Scientist: The target is a bacterial HEPN domain-containing protein, possibly just one domain of it, and the design is a 63-residue minibinder.

Target sequence: MPDIDAARLFLTAGQRDLQALGNMLDAQAFPLEIFGFHAQQAVEKCLKSRLALAGREIPRSHNIRHLIVLLEEAGITADNLWDLVSLTAFAVQFRYESFEALDDDLDRPALFARIQGLVASCEGLLGE

Starting binder: MSEYEKYLFKSKEKVLELFKKNEPKFFERLSQGDSETAKKFLESLKIFLDNYPFELEIYRYLE

Backbone model:
């Protein structure tokens, strides 16, 4: 059965992470590890929101690939979400410190806009 | 406590260390008059601190 209450709660948490993400677009001022943390969290919460709305069990996992697979098993098209799988690295990144190459290639405004679109999609599903 | 709850607690500790590591540079920015950058850092920390107990309650609800 769809769990609309859980879906709204996860979305609320994701919206807060999106707010923090939007404050940290300046790579000269904000370390990649904090920006990446909020990016990974926002995506994780949005995907858990959608699983809850689909009436699926919510895994206790930060692994974005795992969440996407579960959405596809529920019959939800997730083809355009696979580009976000690399964000899982920010969840486990506390064991590995070298982000300089990622920072050189990362377009923070583009990633923020991408995640903002994901949040908006979740809002639309919940009539927000 | 479940394996996932133990992992969440450990993850929380690592996130707090991340914020603690960066805190001095943002308080230095505040003392130098860059209140906007320092404010944004503190808002990020507050969002995390608010979200952690919120997420625990979500998982308790789901159980």
């Amino acid at each position: 059965m769809p769990d609309i209450d859980a879906a709204r709660l996860f979305l609320t948490a994701g919206q807060r992470d999106l707010q923090a993400l939007g404050n940290m677009l300046d790579a000269q001022a904000f370390p990649l590890e904090i920006f990446g943390f909020h990016a990974q969290q926002a995506v994780e919460k949005c995907l858990k929101s959608r699983l809850a709305l689909a009436g699926r069990e919510i895994p206790r996992s930060h692994n974005i690939r795992h969440l996407i697979v579960l959405l596809e098993e529920a019959g939800i098209t997730a083809d355009n979400l696979w580009d976000l799988v690399s964000l899982t690295a920010f969840a486990v990144q506390f064991r590995y410190e070298s982000f300089e190459a990622l920072d050189d290639d990362l377009d923070r405004p583009a990633l923020f806009a991408r995640i903002q679109g994901l949040v908006a999609s979740c809002e639309g599903l919940l009539g927000e | 406590m479940s394996e996932y709850e133990k992992y969440l607690f450990k993850s929380k500790e690592k996130v707090l260390e991340l914020f603690k590591k960066n805190e001095p540079k943002f308080f230095e920015r505040l003392s130098q008059g860059d209140s906007e950058t320092a404010k944004k850092f503190l808002e990020s920390l507050k969002i995390f601190l608010d979200n952690y107990p919120f997420e625990l309650e979500i998982y308790r609800y789901l159980e």

What is the site like?

Colleague: It is mostly helical, with nonpolar target residues such as L9, F10, I34 and F37 among charged ones such as R16, E33 and K45. Loops add F30, R60 and F94. Two binder helices lie against it. All structures and binding outcomes here are computed, not measured.

Scientist: Take R29E+E55L. Binder R29, in helix 1, rests against target A29, and E55, in helix 2, forms a salt bridge with target K45. Is this variant predicted to bind less effectively?

Colleague: Yes, less effectively, so the start remains the running best. E29 has no steady contact, and L55 touches target K45 but cannot pair with its charge. Losing that bridge may contribute.

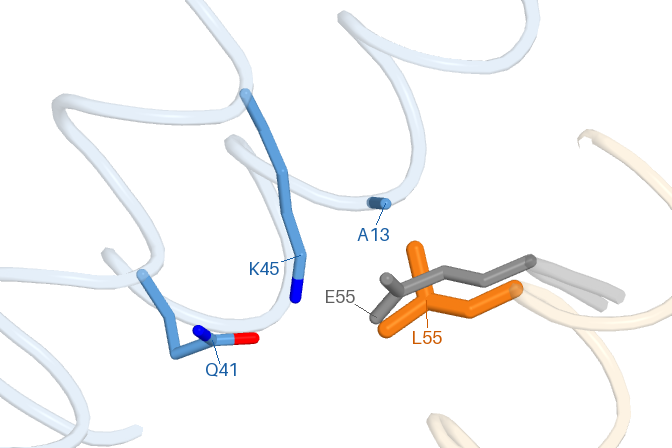
E55L near target A13, Q41 and K45, with the old side chain gray, the new one orange and target residues blue. In every panel, a dashed line is a polar contact in that particular model; the description keeps to bonds found in a majority of the models.

Scientist: In K21N+I58V, binder K21 pairs with target E33, and I58 lies against target L9 and F10. Is predicted affinity better than the running best's?

Colleague: No, poorer. N21 loses the salt bridge, while V58 keeps its neighbors with a smaller side chain. Weaker charge pairing or looser packing could be responsible.

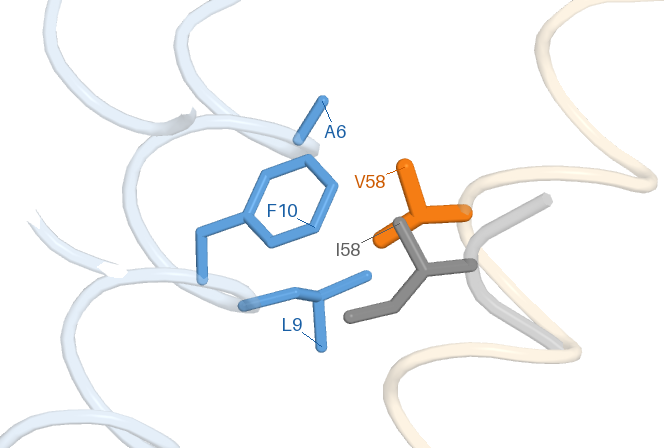
I58V beside target A6, L9 and F10.

Scientist: What about N51A+F54M, in helix 2? Binder N51 hydrogen-bonds to target R16, D17 and the A13 backbone, and F54 covers target L9, T12 and A13. Is this expected to enhance or reduce affinity?

Colleague: It is expected to reduce it. Alanine cannot make those side-chain bonds, and M54 trades target L9 for R16. A new salt bridge from binder D50 to target R16 apparently does not compensate.

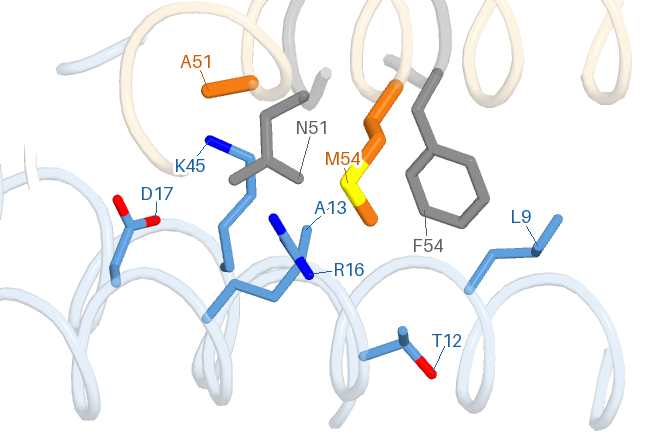
N51A+F54M near target L9, T12, A13, R16 and D17.

Scientist: In S11M+E63D, binder S11, in helix 1, has no steady contact, and the terminal E63 pairs with target R60. Is modelled binding less effective?

Colleague: No, far more effective, and this becomes the running best. M11 reaches target F37, A91 and F94, D63 keeps the salt bridge, and binder Y7 gains a hydrogen bond to the target's A91 backbone. Methionine filling a nonpolar patch that serine left empty is the likely reason, though neither mutation appears alone.

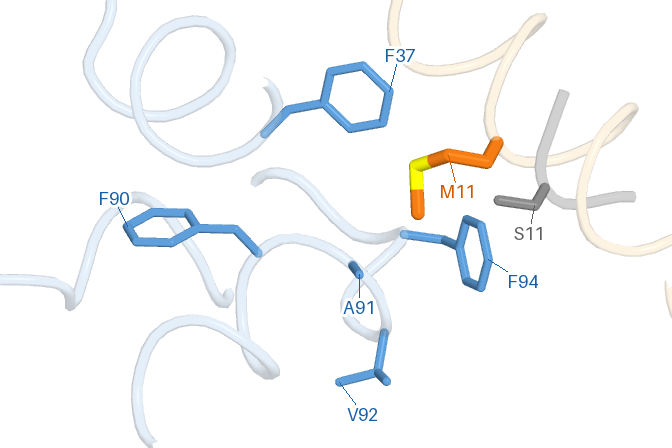
S11M beside target F37, A91 and F94.

Scientist: Building on that, consider K40Y+Y61F in helix 2. Binder K40 touches target N23, while Y61 hydrogen-bonds to target D3 and contacts A6 and L9. Does predicted affinity improve?

Colleague: No, it is far poorer, with no reliable placement of the binder. Phenylalanine lacks the hydroxyl that bonded to target D3, and tyrosine adds bulk at 40, but there are no trustworthy contacts to settle the cause.

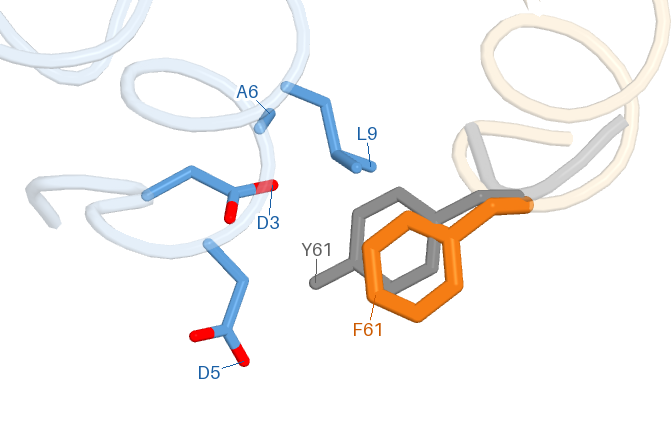
Y61F with target D3, D5, A6 and L9.

Scientist: With K10M+F41W, binder K10 has no steady partner, and F41 lies against target F30. Is this expected to enhance or reduce affinity?

Colleague: Neither is expected, so the running best stands. M10 reaches target F94, and W41 stays on target F30. The larger ring seems tolerated, but the added contact brings no evident net gain.

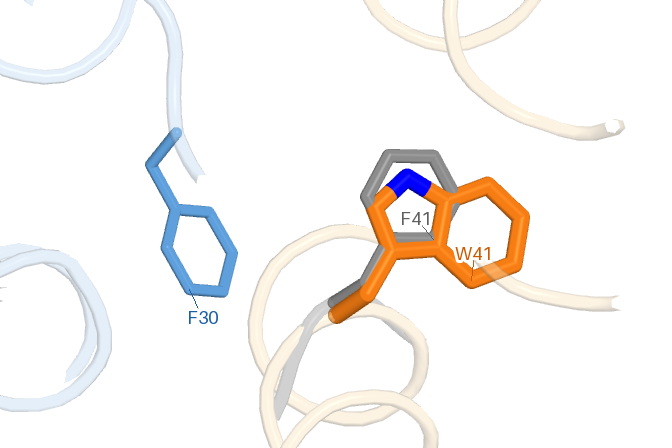
F41W beside target F30.

Scientist: K10R+R29Q changes helix 1, where binder K10 is unengaged and R29 only grazes target D26, Q28 and A29. Is binding predicted to be less effective?

Colleague: Yes, less effective. Neither new residue has a steady contact, so the local picture explains little. Elsewhere, binder F26, F48 and Y59 each lose an interaction, suggesting an indirect effect.

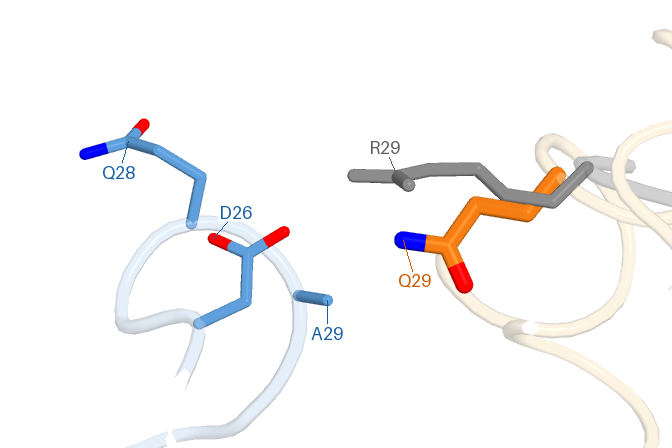
R29Q near target D26, Q28 and A29.

Scientist: In K40P+Y61R, binder K40 again starts against target N23, and Y61 against target D3, A6 and L9. Is computed affinity better than the running best's?

Colleague: No, far poorer. P40 touches target N23 and F30, but proline tends to disrupt a helix. R61 forms a salt bridge with target D5 and keeps L9, yet leaves D3 and A6. Either mutation could account for the drop.

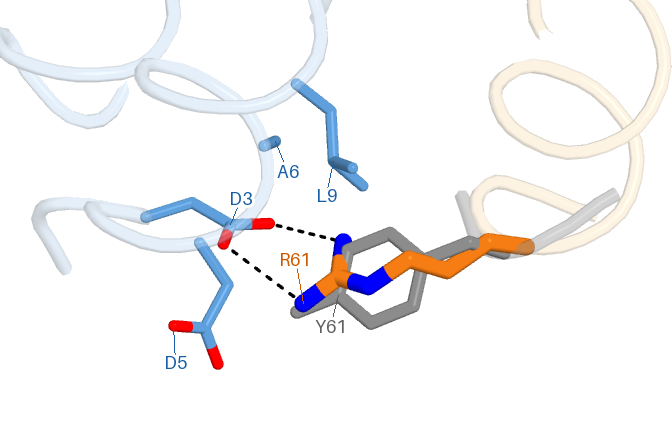
Y61R among target D3, D5, A6 and L9.

Scientist: For E17D+F48K, binder E17 has no steady contact, while F48, in helix 2, sits against target F37 and H38. Should we expect enhanced or reduced affinity?

Colleague: Greatly reduced affinity is expected, and the binder has no dependable pose. Lysine would put a charge against an aromatic surface, probably at considerable cost. Aspartate also favors helices less than glutamate does.

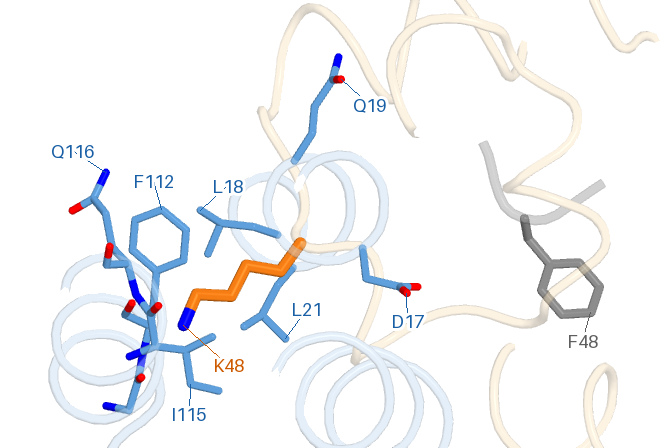
F48K, with the variant laid onto the earlier design's pose, and target D17, L18, Q19 and L21 among the residues drawn.

Scientist: Consider L18S+Y59L. Binder L18 contacts target E33 and I34. Binder Y59 lies against target F10 and R60, hydrogen-bonding to K48 and, through backbone, to R60. Is predicted binding less effective?

Colleague: Yes, far less. S18 keeps its neighbors and hydrogen-bonds to target E33, but offers little nonpolar surface. L59 merely brushes target R60. Losing the tyrosine's packing and bonds plausibly outweighs the new bond.

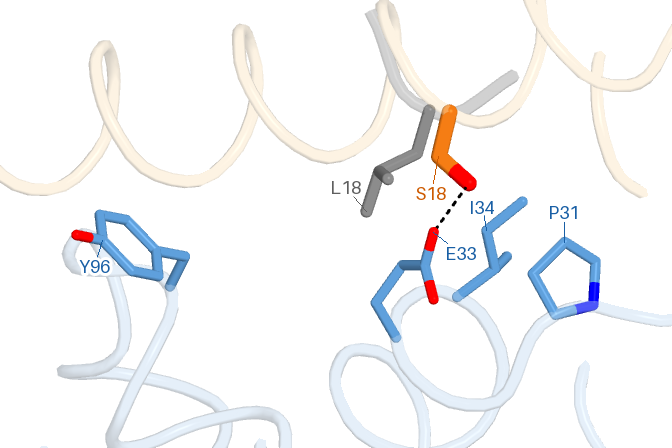
L18S near target P31, E33 and I34.

Scientist: V15M+F48W enlarges two binder residues that touch target F37, with F48 also touching target H38. Does modelled affinity beat the running best's?

Colleague: No, it is poorer. M15 adds target I34 and F94, while W48 keeps F37 but loses H38. The combined bulk may fit badly around target F37, despite the wider reach.

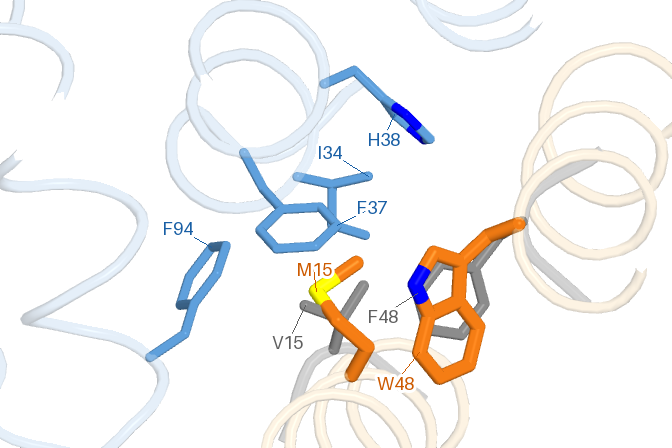
V15M+F48W around target I34, F37, H38 and F94.

Scientist: In N22D+I47V, binder N22 touches target P31, and I47 lies across target R16, Q19 and A20. Is the expected effect enhancing or reducing?

Colleague: It is expected to be reducing. D22 stays on target P31, and the shorter V47 loses target Q19. Binder Y4 and Y7 also lose hydrogen bonds. Thinner packing may contribute, as may the new negative charge near target E33.

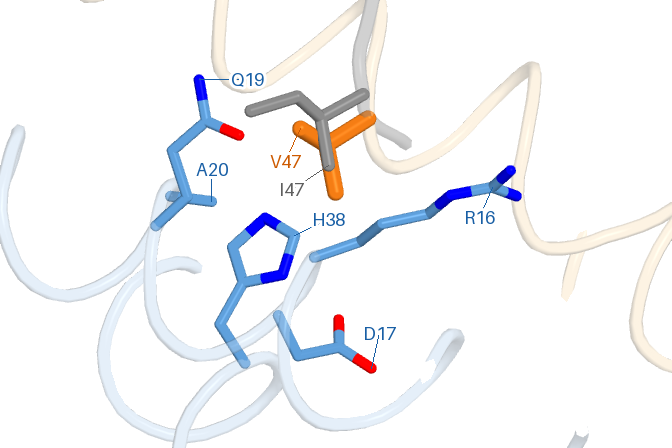
I47V beside target R16, Q19 and A20.

Scientist: With F26Y+N51S, binder F26 rests on target A29 and F30, and N51 hydrogen-bonds to target D17 and the A13 backbone. Is the variant predicted to bind less effectively?

Colleague: Yes, less effectively. Y26 keeps its packing and adds a bond to the target's A29 backbone, but S51 scarcely reaches target R16. As with alanine, the likely problem is losing asparagine's hydrogen bonds.

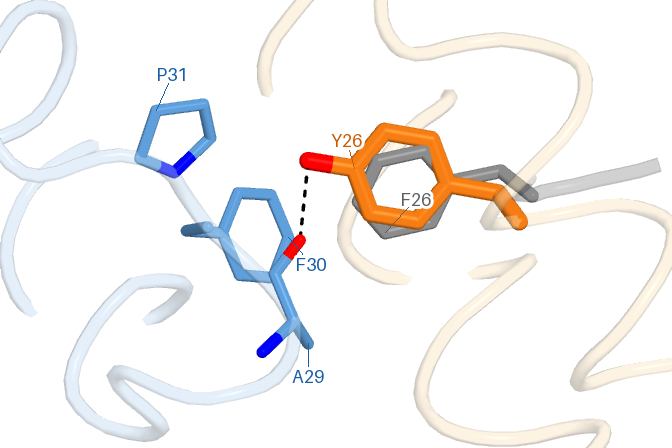
F26Y next to target A29, F30 and P31.

Scientist: In L18V+F41W, binder L18 starts against target E33 and I34, and F41 against target F30. Is predicted affinity better than the running best's?

Colleague: No, about equal, so neither is kept. V18 exchanges target E33 for P31 while retaining I34, and W41 again meets target F30. Both positions seem to accept these nonpolar substitutes.

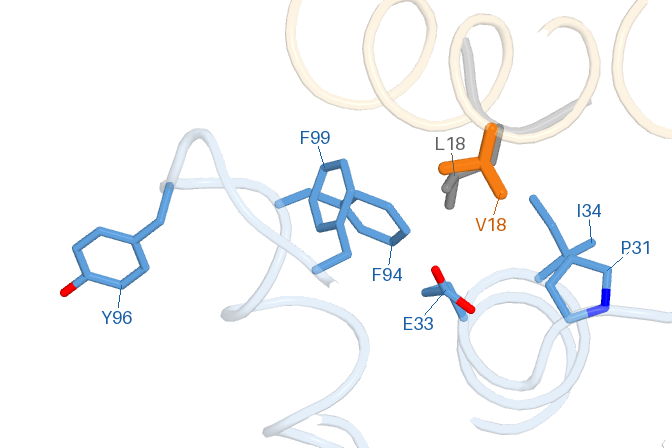
L18V near target P31, E33, I34 and F94.

Scientist: For K25Y+I58L, binder K25 hydrogen-bonds to the target's A29 backbone, and I58 contacts target L9 and F10. Is affinity expected to rise or fall?

Colleague: It is expected to fall sharply. Y25 lies against target Q28 and A29 without that bond, and L58 keeps the same neighbors. The lost bond or leucine's different branching may matter, but the contacts hardly explain so large a drop.

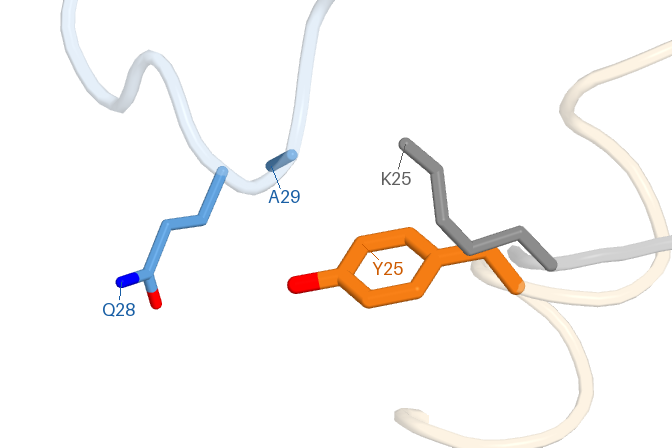
K25Y beside target Q28 and A29.

Scientist: L18K+F48K replaces the binder leucine facing target E33 and I34 and the phenylalanine facing target F37 and H38. Is computed binding less effective?

Colleague: Yes, far less, and no convincing pose emerges. Both variants containing F48K share this result, which suggests that charge is unwelcome at 48. The effect of K18 cannot be separated out.

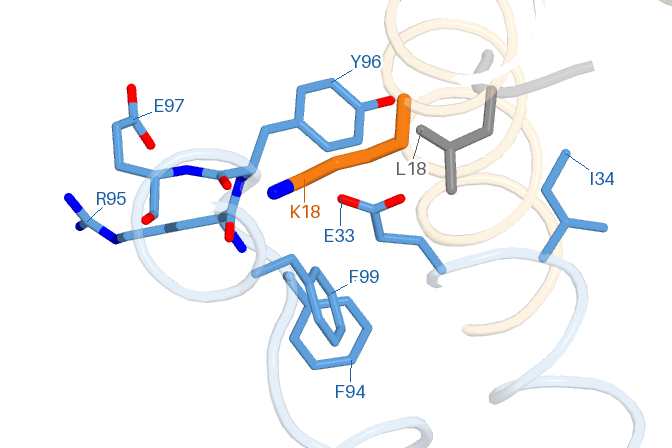
L18K, with the variant laid onto the earlier design's pose, near target E33, I34, F94 and Y96.

Scientist: L18I+F48L changes the same binder pair, facing target E33 and I34, and F37 and H38, respectively. Does predicted affinity exceed the running best's?

Colleague: Yes, it is better, and this becomes the running best. I18 keeps its neighbors and adds target P31 and F94, while L48 retains target F37 but not H38. Both stay nonpolar and may fit more snugly, though the credit cannot be divided.

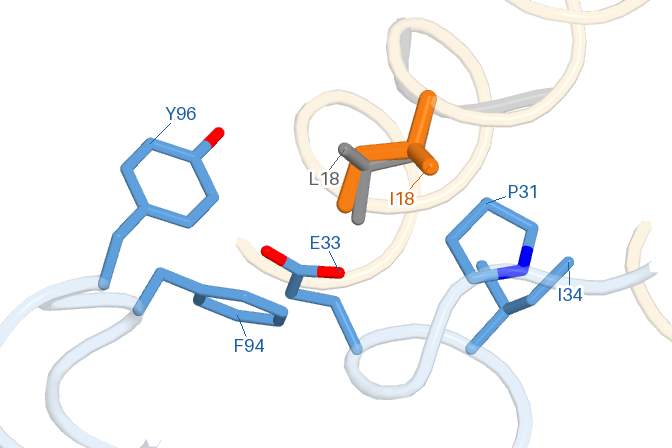
L18I among target P31, E33, I34 and F94.

Scientist: On that design, take E43Y+D63L. Binder E43 hydrogen-bonds to target N23, and D63 forms a salt bridge with target R60. Is this expected to enhance or reduce affinity?

Colleague: It is expected to reduce it greatly. The binder shifts, Y43 bonds to target Q19 instead and touches A20, and L63 has no steady partner. Losing both original polar links probably unsettles the pose.

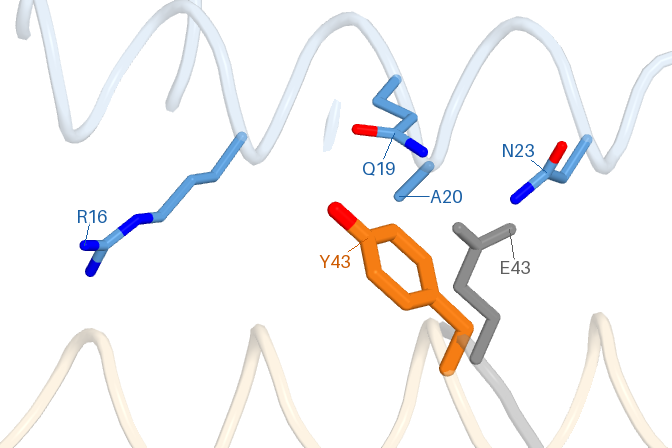
E43Y near target R16, Q19, A20 and N23.

Scientist: Which design is best overall?

Colleague: The one carrying S11M+L18I+F48L+E63D. It is predicted to bind far better than the start, with a confidently modelled interface.

Final binder: MSEYEKYLFKMKEKVLEIFKKNEPKFFERLSQGDSETAKKFLESLKILLDNYPFELEIYRYLD

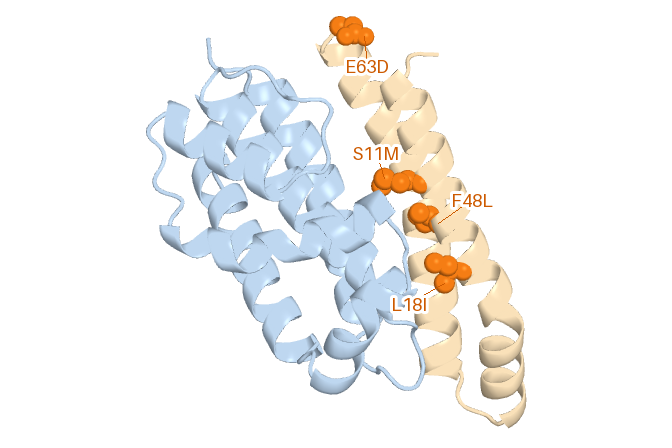
The whole final complex, with the target pale blue, the binder pale orange and side chains that differ from the start as orange spheres.

Scientist: What does this target want from a binder?

Colleague: The predictions favor a well-fitted nonpolar center, with binder M11, V15, I18 and L48 covering target I34, F37 and F94, and aromatic residues at 26 and 41 against target F30. Binder I47, F54 and I58 extend the packing along the target's first helix.

Around that, they favor keeping binder N51 bonded to target A13 and D17, Y59 to target K48, Y61 to target D3, K25 to target A29 and E43 to target N23. Acidic residues at 55 and 63 suit target K45 and R60.

Since the mutations come in pairs, single-position preferences remain inferences. The predictions argue against lysine at 48, enlarging 15 and 48 together, shortening 51, placing proline in helix 2, and giving up established polar links merely to gain new contacts.